The starting design was a 70-residue minibinder that laid its second helix against a helix of the target, a thioesterase domain-containing protein from Actinomycetes, and paired its third strand with a target strand. All structures and shifts in binding described here came from a computer model's assessment of predicted interfaces, not from measurement.

Target sequence: MTHAALTEMSGLEFLRYAFALPADQRPPVIGDLFGMDVLSLEDGTVSFSIQSLPSAANPLGTLHGGACATLLDSVMGCSIHTKLGPGVGYGTLELKVNYIRTVPVDGRTLIGTGSVIHVGRSTATAEGRVVDPDGKLVAHGTTTCMIYS

Starting binder sequence: SDEEILEEIAEVFREKGFEVRKKDGRYIIKGDLLDIVDLIMELEKKYDVRLSVLINRKEEEIGIKIKERR

Structure prediction before any mutation:
Amino acid sequence: MTHAALTEMSGLEFLRYAFALPADQRPPVIGDLFGMDVLSLEDGTVSFSIQSLPSAANPLGTLHGGACATLLDSVMGCSIHTKLGPGVGYGTLELKVNYIRTVPVDGRTLIGTGSVIHVGRSTATAEGRVVDPDGKLVAHGTTTCMIYS
Amino acid sequence: SDEEILEEIAEVFREKGFEVRKKDGRYIIKGDLLDIVDLIMELEKKYDVRLSVLINRKEEEIGIKIKERR
Repeated sequence: MTHAALTEMSGLEFLRYAFALPADQRPPVIGDLFGMDVLSLEDGTVSFSIQSLPSAANPLGTLHGGACATLLDSVMGCSIHTKLGPGVGYGTLELKVNYIRTVPVDGRTLIGTGSVIHVGRSTATAEGRVVDPDGKLVAHGTTTCMIYS
Repeated sequence: SDEEILEEIAEVFREKGFEVRKKDGRYIIKGDLLDIVDLIMELEKKYDVRLSVLINRKEEEIGIKIKERR
């Protein structure tokens, strides 16, 4: 069986392929700082997890806002990516996060889910939310991305 | 029906030698993740469906169901 060339894969196919790679073939990425892992990849909807690690504490001893911002940026950006055709690039123009609930840095798992709102010719928007192990809302946000080509 | 199509897809994985079990409305396929993803790409085209895919890299399992089209 011949694998499709990367330039022929849709964004969704590419993401599914990329997250199926063995660990020794994965490049280091910012998500590694937070133990980020894939949970689900659907057309227009993406979920990842992170761990609330002590290394990500703010000076007051709770999870730094940057951790949830990174999670939201990743799932919302990837949700837009799933809607894009082969070889179509995108880049983040705007990320807004609302922080709802503080999180202790005890290693607990947070789940982020990003969902596409709209994909236009030149821009796309998505929304996302982060929940704790009890399903309580931790943060939510929106993004605007530029679509290239 | 979506359930009949999903069962046919699950049977293709079984015929290819993957372990397949059913849980919470999904078929869970255990095996090499790249091989599973490759077959998913073929089967989505063959059956003209969109699949919801859960990936468990630690257990080397992928869960599938048909995503609702509306």

Target residues are always labelled as such; all others belong to the binder. On the helix, L33, L34, V37 and M41 covered the stretch from target E13 to target L21, and E44 formed a salt bridge with target R16. On the strand, V53 and I55 made backbone hydrogen bonds with target L41 and L39, respectively. Three loop residues added salt bridges: R50 to target D43, R57 to target D37, and K67 to target E42.

## Variant 1: positions 51, 57 and 67

With L51→K, R57→A and K67→R, predicted affinity decreased sharply. The binder could not be placed reliably, so its new contacts were unknown. Alanine cannot reproduce the salt bridge of R57 or its packing against target F19, R26 and V38, which is one plausible cause. The start remained the incumbent, the best design so far.

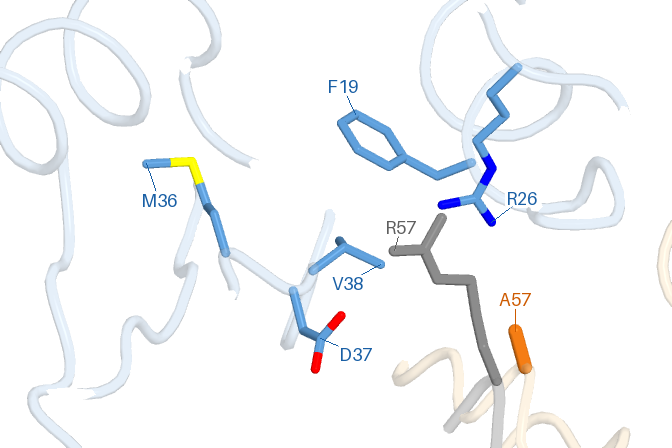
R57→A near target F19, R26, M36, D37 and V38, with the old side chain gray, the new one orange and target residues blue. Each close-up shows one of several predicted models, with close polar atoms joined by dashes; the discussion ignores those that don't recur across predictions.

## Variant 2: position 54

The single strand change L54→F was computed to be favorable. Both side chains rested against target S40, and the broader aromatic ring may have covered that small residue better. Although D38 lost its packing with target H3, and I55 with target L41, this variant became the incumbent.

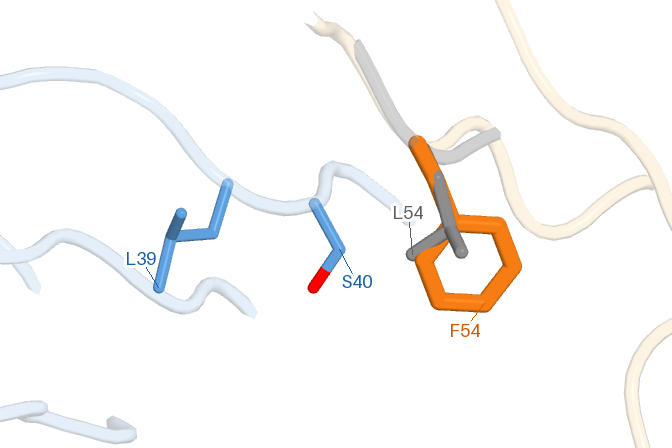
L54→F beside target L39 and S40.

## Variant 3: positions 33, 39 and 44

The predicted effect of L33→K, L39→P and E44→K was strongly negative. No dependable binding arrangement emerged, but each change carried a chemical risk. K33 put charge where leucine had met target A20, and K44 turned the partner of target R16 positive. Binder L39 had no lasting target contact, yet proline there could disrupt the helix.

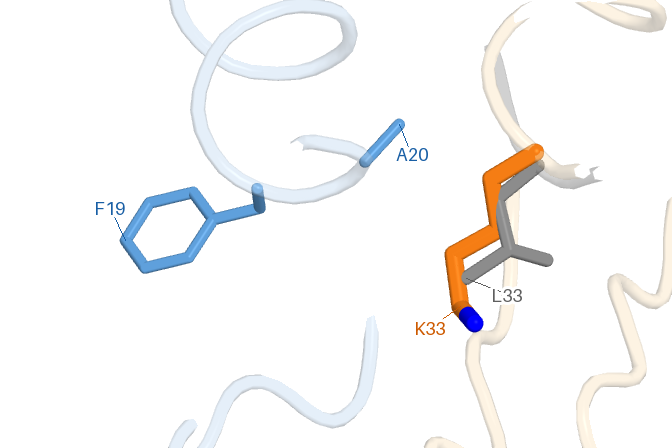
L33→K near target F19 and A20, with the variant overlaid on the incumbent's pose.

## Variant 4: positions 40, 51 and 52

The variant carrying I40→M, L51→F and S52→A was predicted to bind more tightly, and all three changes were kept. Flexible M40 settled against target R16, which isoleucine had only grazed. F51 preserved the backbone hydrogen bond to that arginine, while A52 stayed against target E42 without serine's hydrogen bond. Better packing around the arginine may explain the gain, though no change was tested alone.

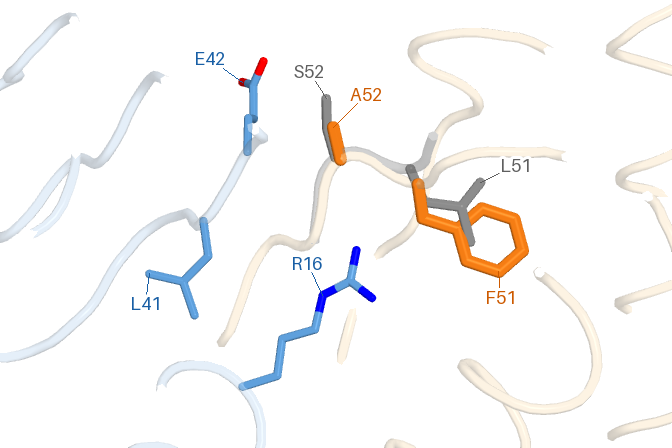
L51→F and S52→A with target R16, L41 and E42.

## Variant 5: positions 51, 55 and 57

Together, F51→L, I55→V and R57→E were computed to be highly unfavorable. L51 and V55 retained their predecessors' contacts. E57 gained a salt bridge to target R26, but lost arginine's packing and brought negative charge near target D37. At a site bearing both charges, a reversal can simply trade one repulsion for another.

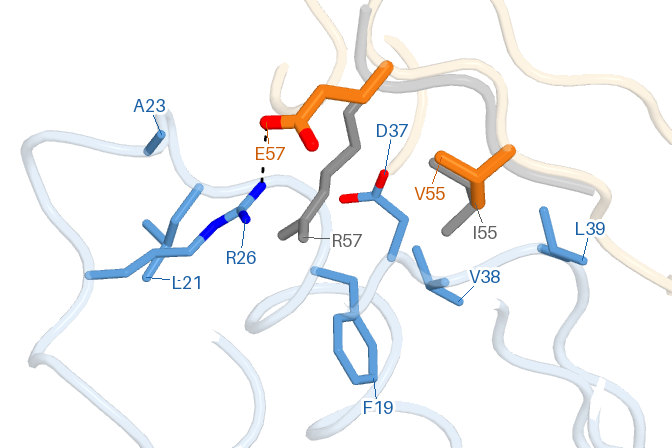
R57→E and I55→V among target F19, R26, D37, V38 and L39.

## Variant 6: positions 38, 52 and 57

Predicted affinity decreased greatly after D38→L, A52→I and R57→P. L38 gave up the incumbent's hydrogen bond to target Y17, and P57 held none of arginine's contacts, while I52 still leaned on target E42. The lost interactions on both helix and loop probably contributed.

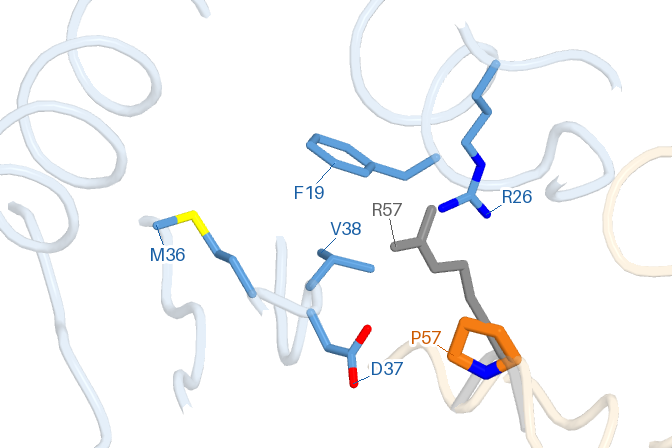
R57→P near target F19, R26, M36, D37 and V38.

## Variant 7: positions 51, 54 and 67

F51→Y, F54→S and K67→R gave a design predicted to bind more weakly. Y51 lost the backbone hydrogen bond to target R16, and little S54 only brushed target L39 and S40. R67 moved its salt bridge from target E42 to target D43, against which R50 no longer packed. A looser fit along the strand is a reasonable interpretation.

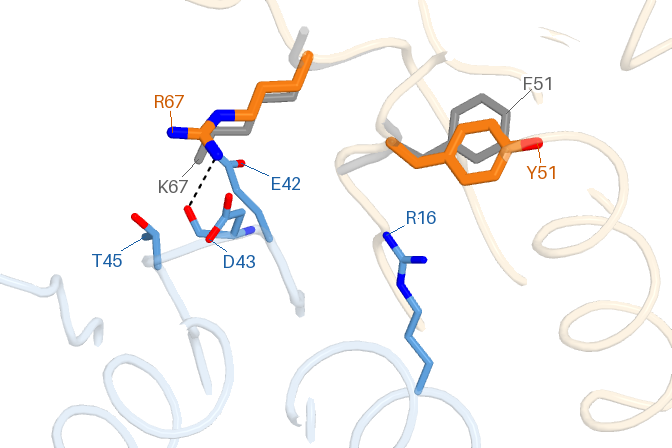
K67→R and F51→Y with target R16, E42, D43 and T45.

## Variant 8: positions 33, 57 and 67

Combining L33→A, R57→M and K67→L had a large negative predicted effect. A33 still met target A20, and L67 still met target E42, but M57 merely skimmed the surface. The salt bridges to target D37 and E42 both vanished, suggesting that hydrophobic side chains were poor substitutes for this pair of charges.

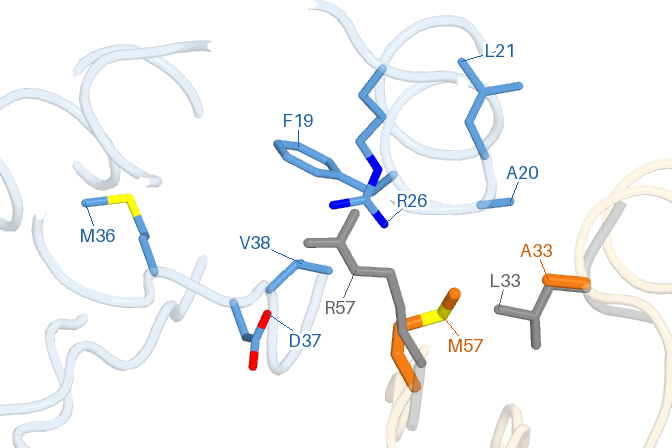
R57→M and L33→A near target F19, A20, L21, R26 and D37.

## Variant 9: positions 37, 38 and 50

With V37→L, D38→T and R50→N, the design was predicted to bind far more weakly. L37 stayed on target R16 but left target Y17, and T38 dropped the hydrogen bond to that tyrosine. N50 disengaged from target D43, which now had the like charge of E68 nearby. Releasing the tyrosine from two positions at once may have been costly.

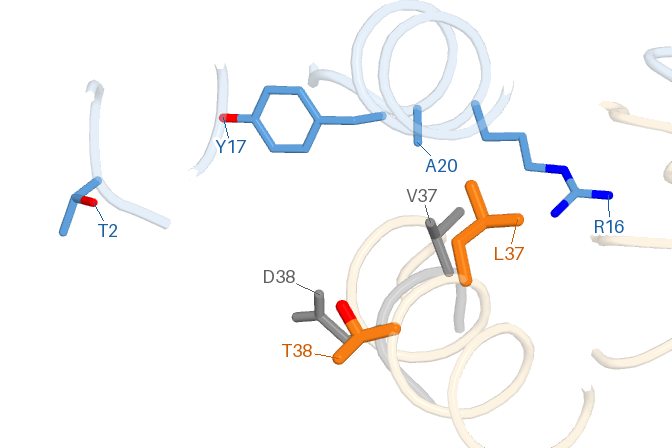
V37→L and D38→T with target T2, R16, Y17 and A20.

## Variant 10: positions 34, 50 and 52

L34→S, R50→N and A52→Y were computed to be very unfavorable as a set. S34 exchanged packing against target A20 for a hydrogen bond to its backbone, N50 again lost target D43, and Y52 lay against target E42. Reduced hydrophobic cover or extra bulk on the strand could have outweighed new helix contacts with target A20 and M1.

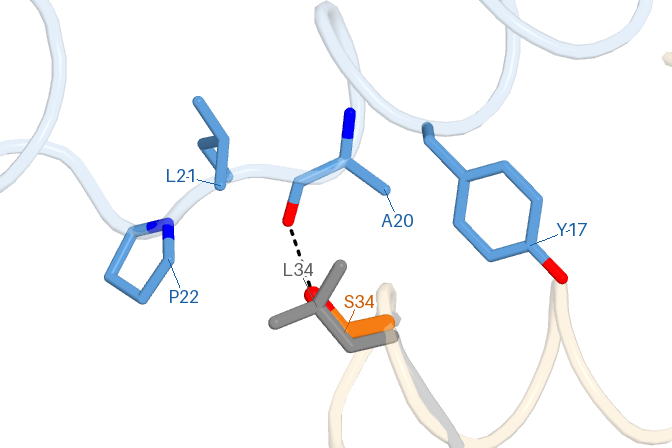
L34→S beside target Y17, A20, L21 and P22.

## Variant 11: positions 33, 50 and 52

After L33→F, R50→K and A52→L, predicted affinity decreased steeply. Each new residue kept its partner, target A20, D43 and E42 respectively, although K50 offered a salt bridge without packing. Farther away, R57 traded its packing with target F19 and V38 for a hydrogen bond to the former's backbone. The larger side chains may have shifted the binder, but the contacts do not clearly explain so large a loss.

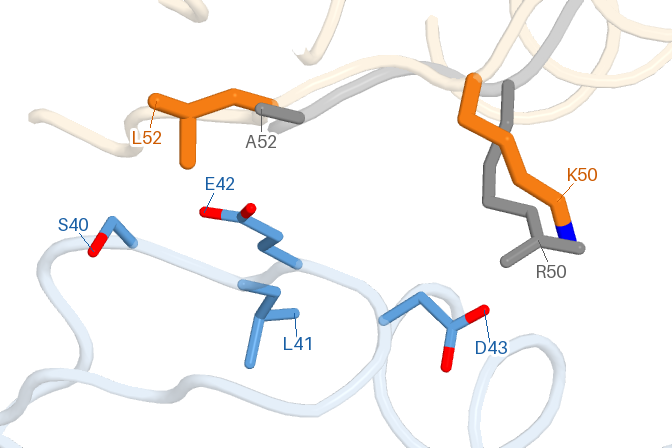
A52→L and R50→K along target S40, L41, E42 and D43.

## Variant 12: positions 33, 44 and 52

For L33→F, E44→I and A52→S, the predicted effect was severely negative. The modelled placement was too uncertain to read contacts from. Serine at 52 had been compatible with the starting interface, so suspicion falls more on the bulk of F33 or on I44, which cannot form a salt bridge with target R16.

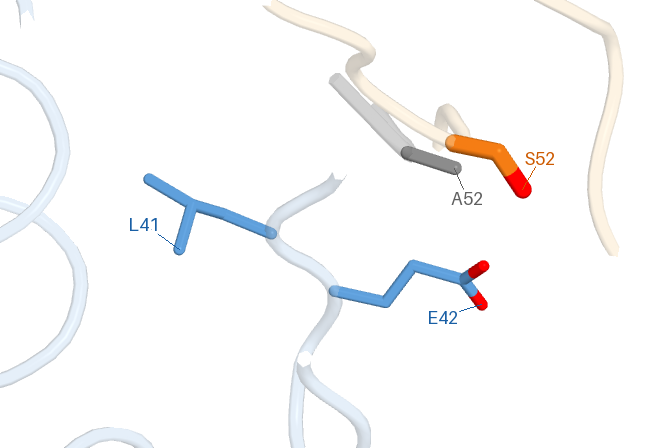
A52→S near target L41 and E42, with the variant superimposed on the incumbent's pose.

## Variant 13: position 48

D48→N left predicted affinity essentially unchanged, and it was not carried forward. Neither residue engaged the target consistently, so the charge at this loop position appeared to matter little.

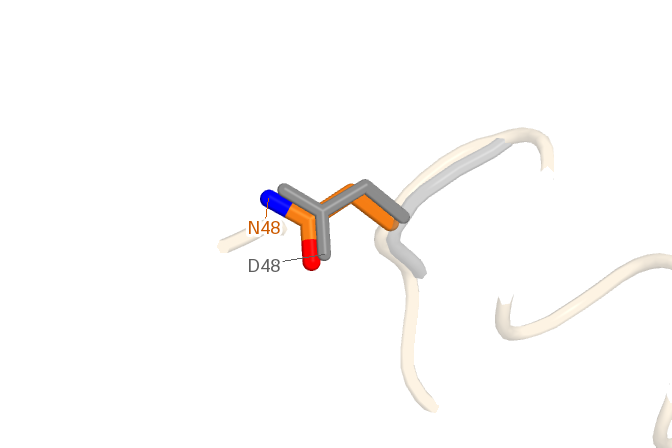
D48→N, with no target residue near enough to be drawn.

## Variant 14: positions 37, 50 and 53

With V37→I, R50→E and V53→L, predicted affinity increased, making this the incumbent. I37 kept both target R16 and Y17, while L53 added packing against target R16 and preserved its backbone pairing with target L41. Meanwhile E50 replaced a salt bridge with a like charge near target D43, and R57 slipped off target F19. Fuller hydrophobic packing may have outweighed those apparent costs; the result does not show that E50 itself helped.

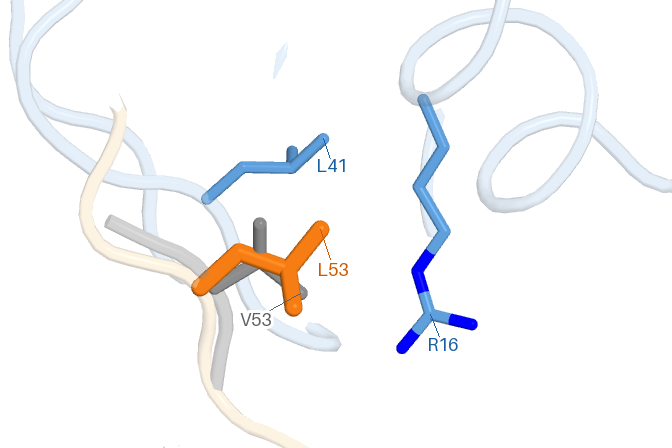
V53→L with target R16 and L41.

## Variant 15: positions 38, 41 and 67

The combination of D38→V, M41→Q and K67→R was computed to be unfavorable. V38 met target M1 instead of target Y17. Q41 gained a hydrogen bond to target R16 but also left the tyrosine, as did I37, although L34 picked it up. R67 again switched its salt bridge to target D43, and sat near positive target K83. Either rearrangement could have contributed.

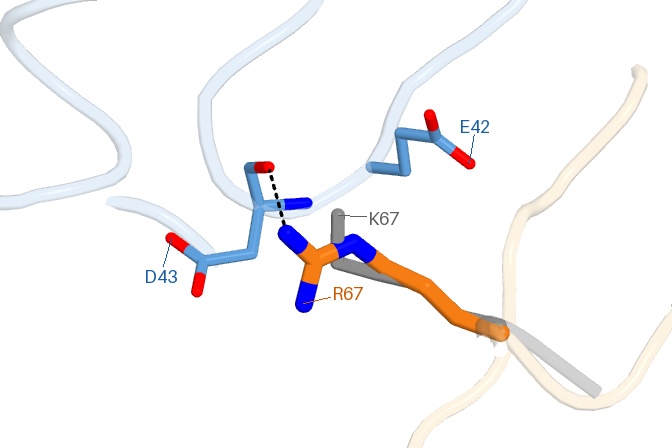
K67→R beside target E42 and D43.

## Variant 16: positions 51, 52 and 57

F51→V, A52→H and R57→V produced a variant predicted to bind much more weakly. Its position on the target could not be established. Like every other replacement of R57, valine removed the long, positive side chain suited to target D37, though the strand changes may share the blame.

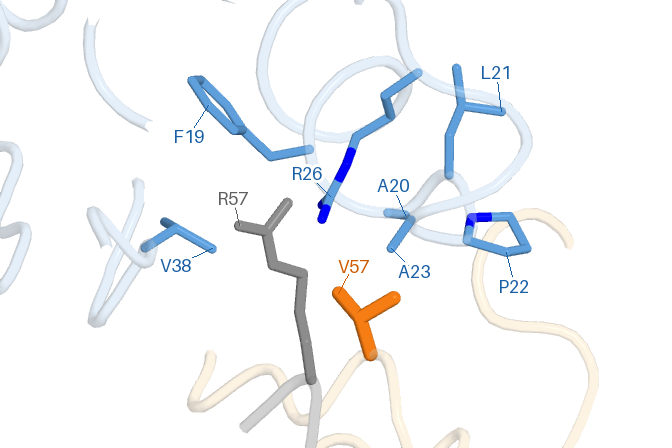
R57→V near target F19, A20, L21, R26 and V38.

## The final design

Variant 14 was the best overall and was predicted to bind far more tightly than the start, with a confidently modelled interface. It carried V37→I, I40→M, R50→E, L51→F, S52→A, V53→L and L54→F.

Final binder sequence: SDEEILEEIAEVFREKGFEVRKKDGRYIIKGDLLDIIDLMMELEKKYDVEFALFINRKEEEIGIKIKERR

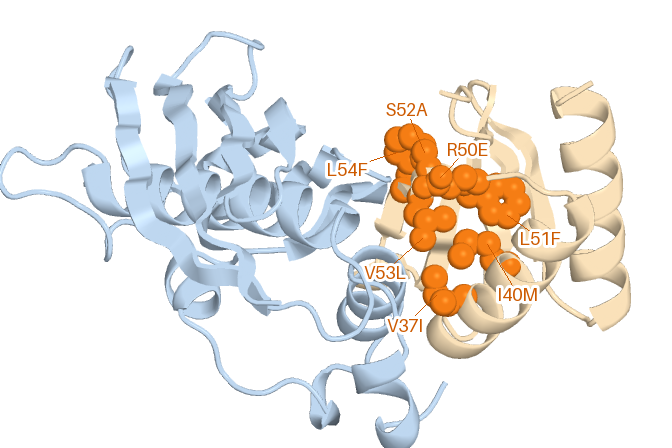
The final complex, with the target pale blue, the binder pale orange and side chains that differ from the start as orange spheres.

## What this target wants

The predictions favor hydrophobic packing around target R16, supplied by I37, M40 and L53, with acidic E44 meeting its charge. Arginine offers a hydrocarbon stem as well as a charged tip, and this arrangement can use both. They also favor leucines at 33 and 34 over target A20, and D38 and M41 engaging target Y17.

Along the strand, the preferred pattern is backbone hydrogen bonding through 51, 53 and 55, a small residue at 52, and phenylalanine at 54, the only gain traced to a single change. In the loops, it is arginine at 57 for target D37 and lysine at 67 for target E42; positive charge at 50 was dispensable.

The predictions argue against replacing R57, E44 or K67, enlarging position 52, uncovering target Y17, or putting proline in the helix. These warnings all come from combined changes, so each remains an inference.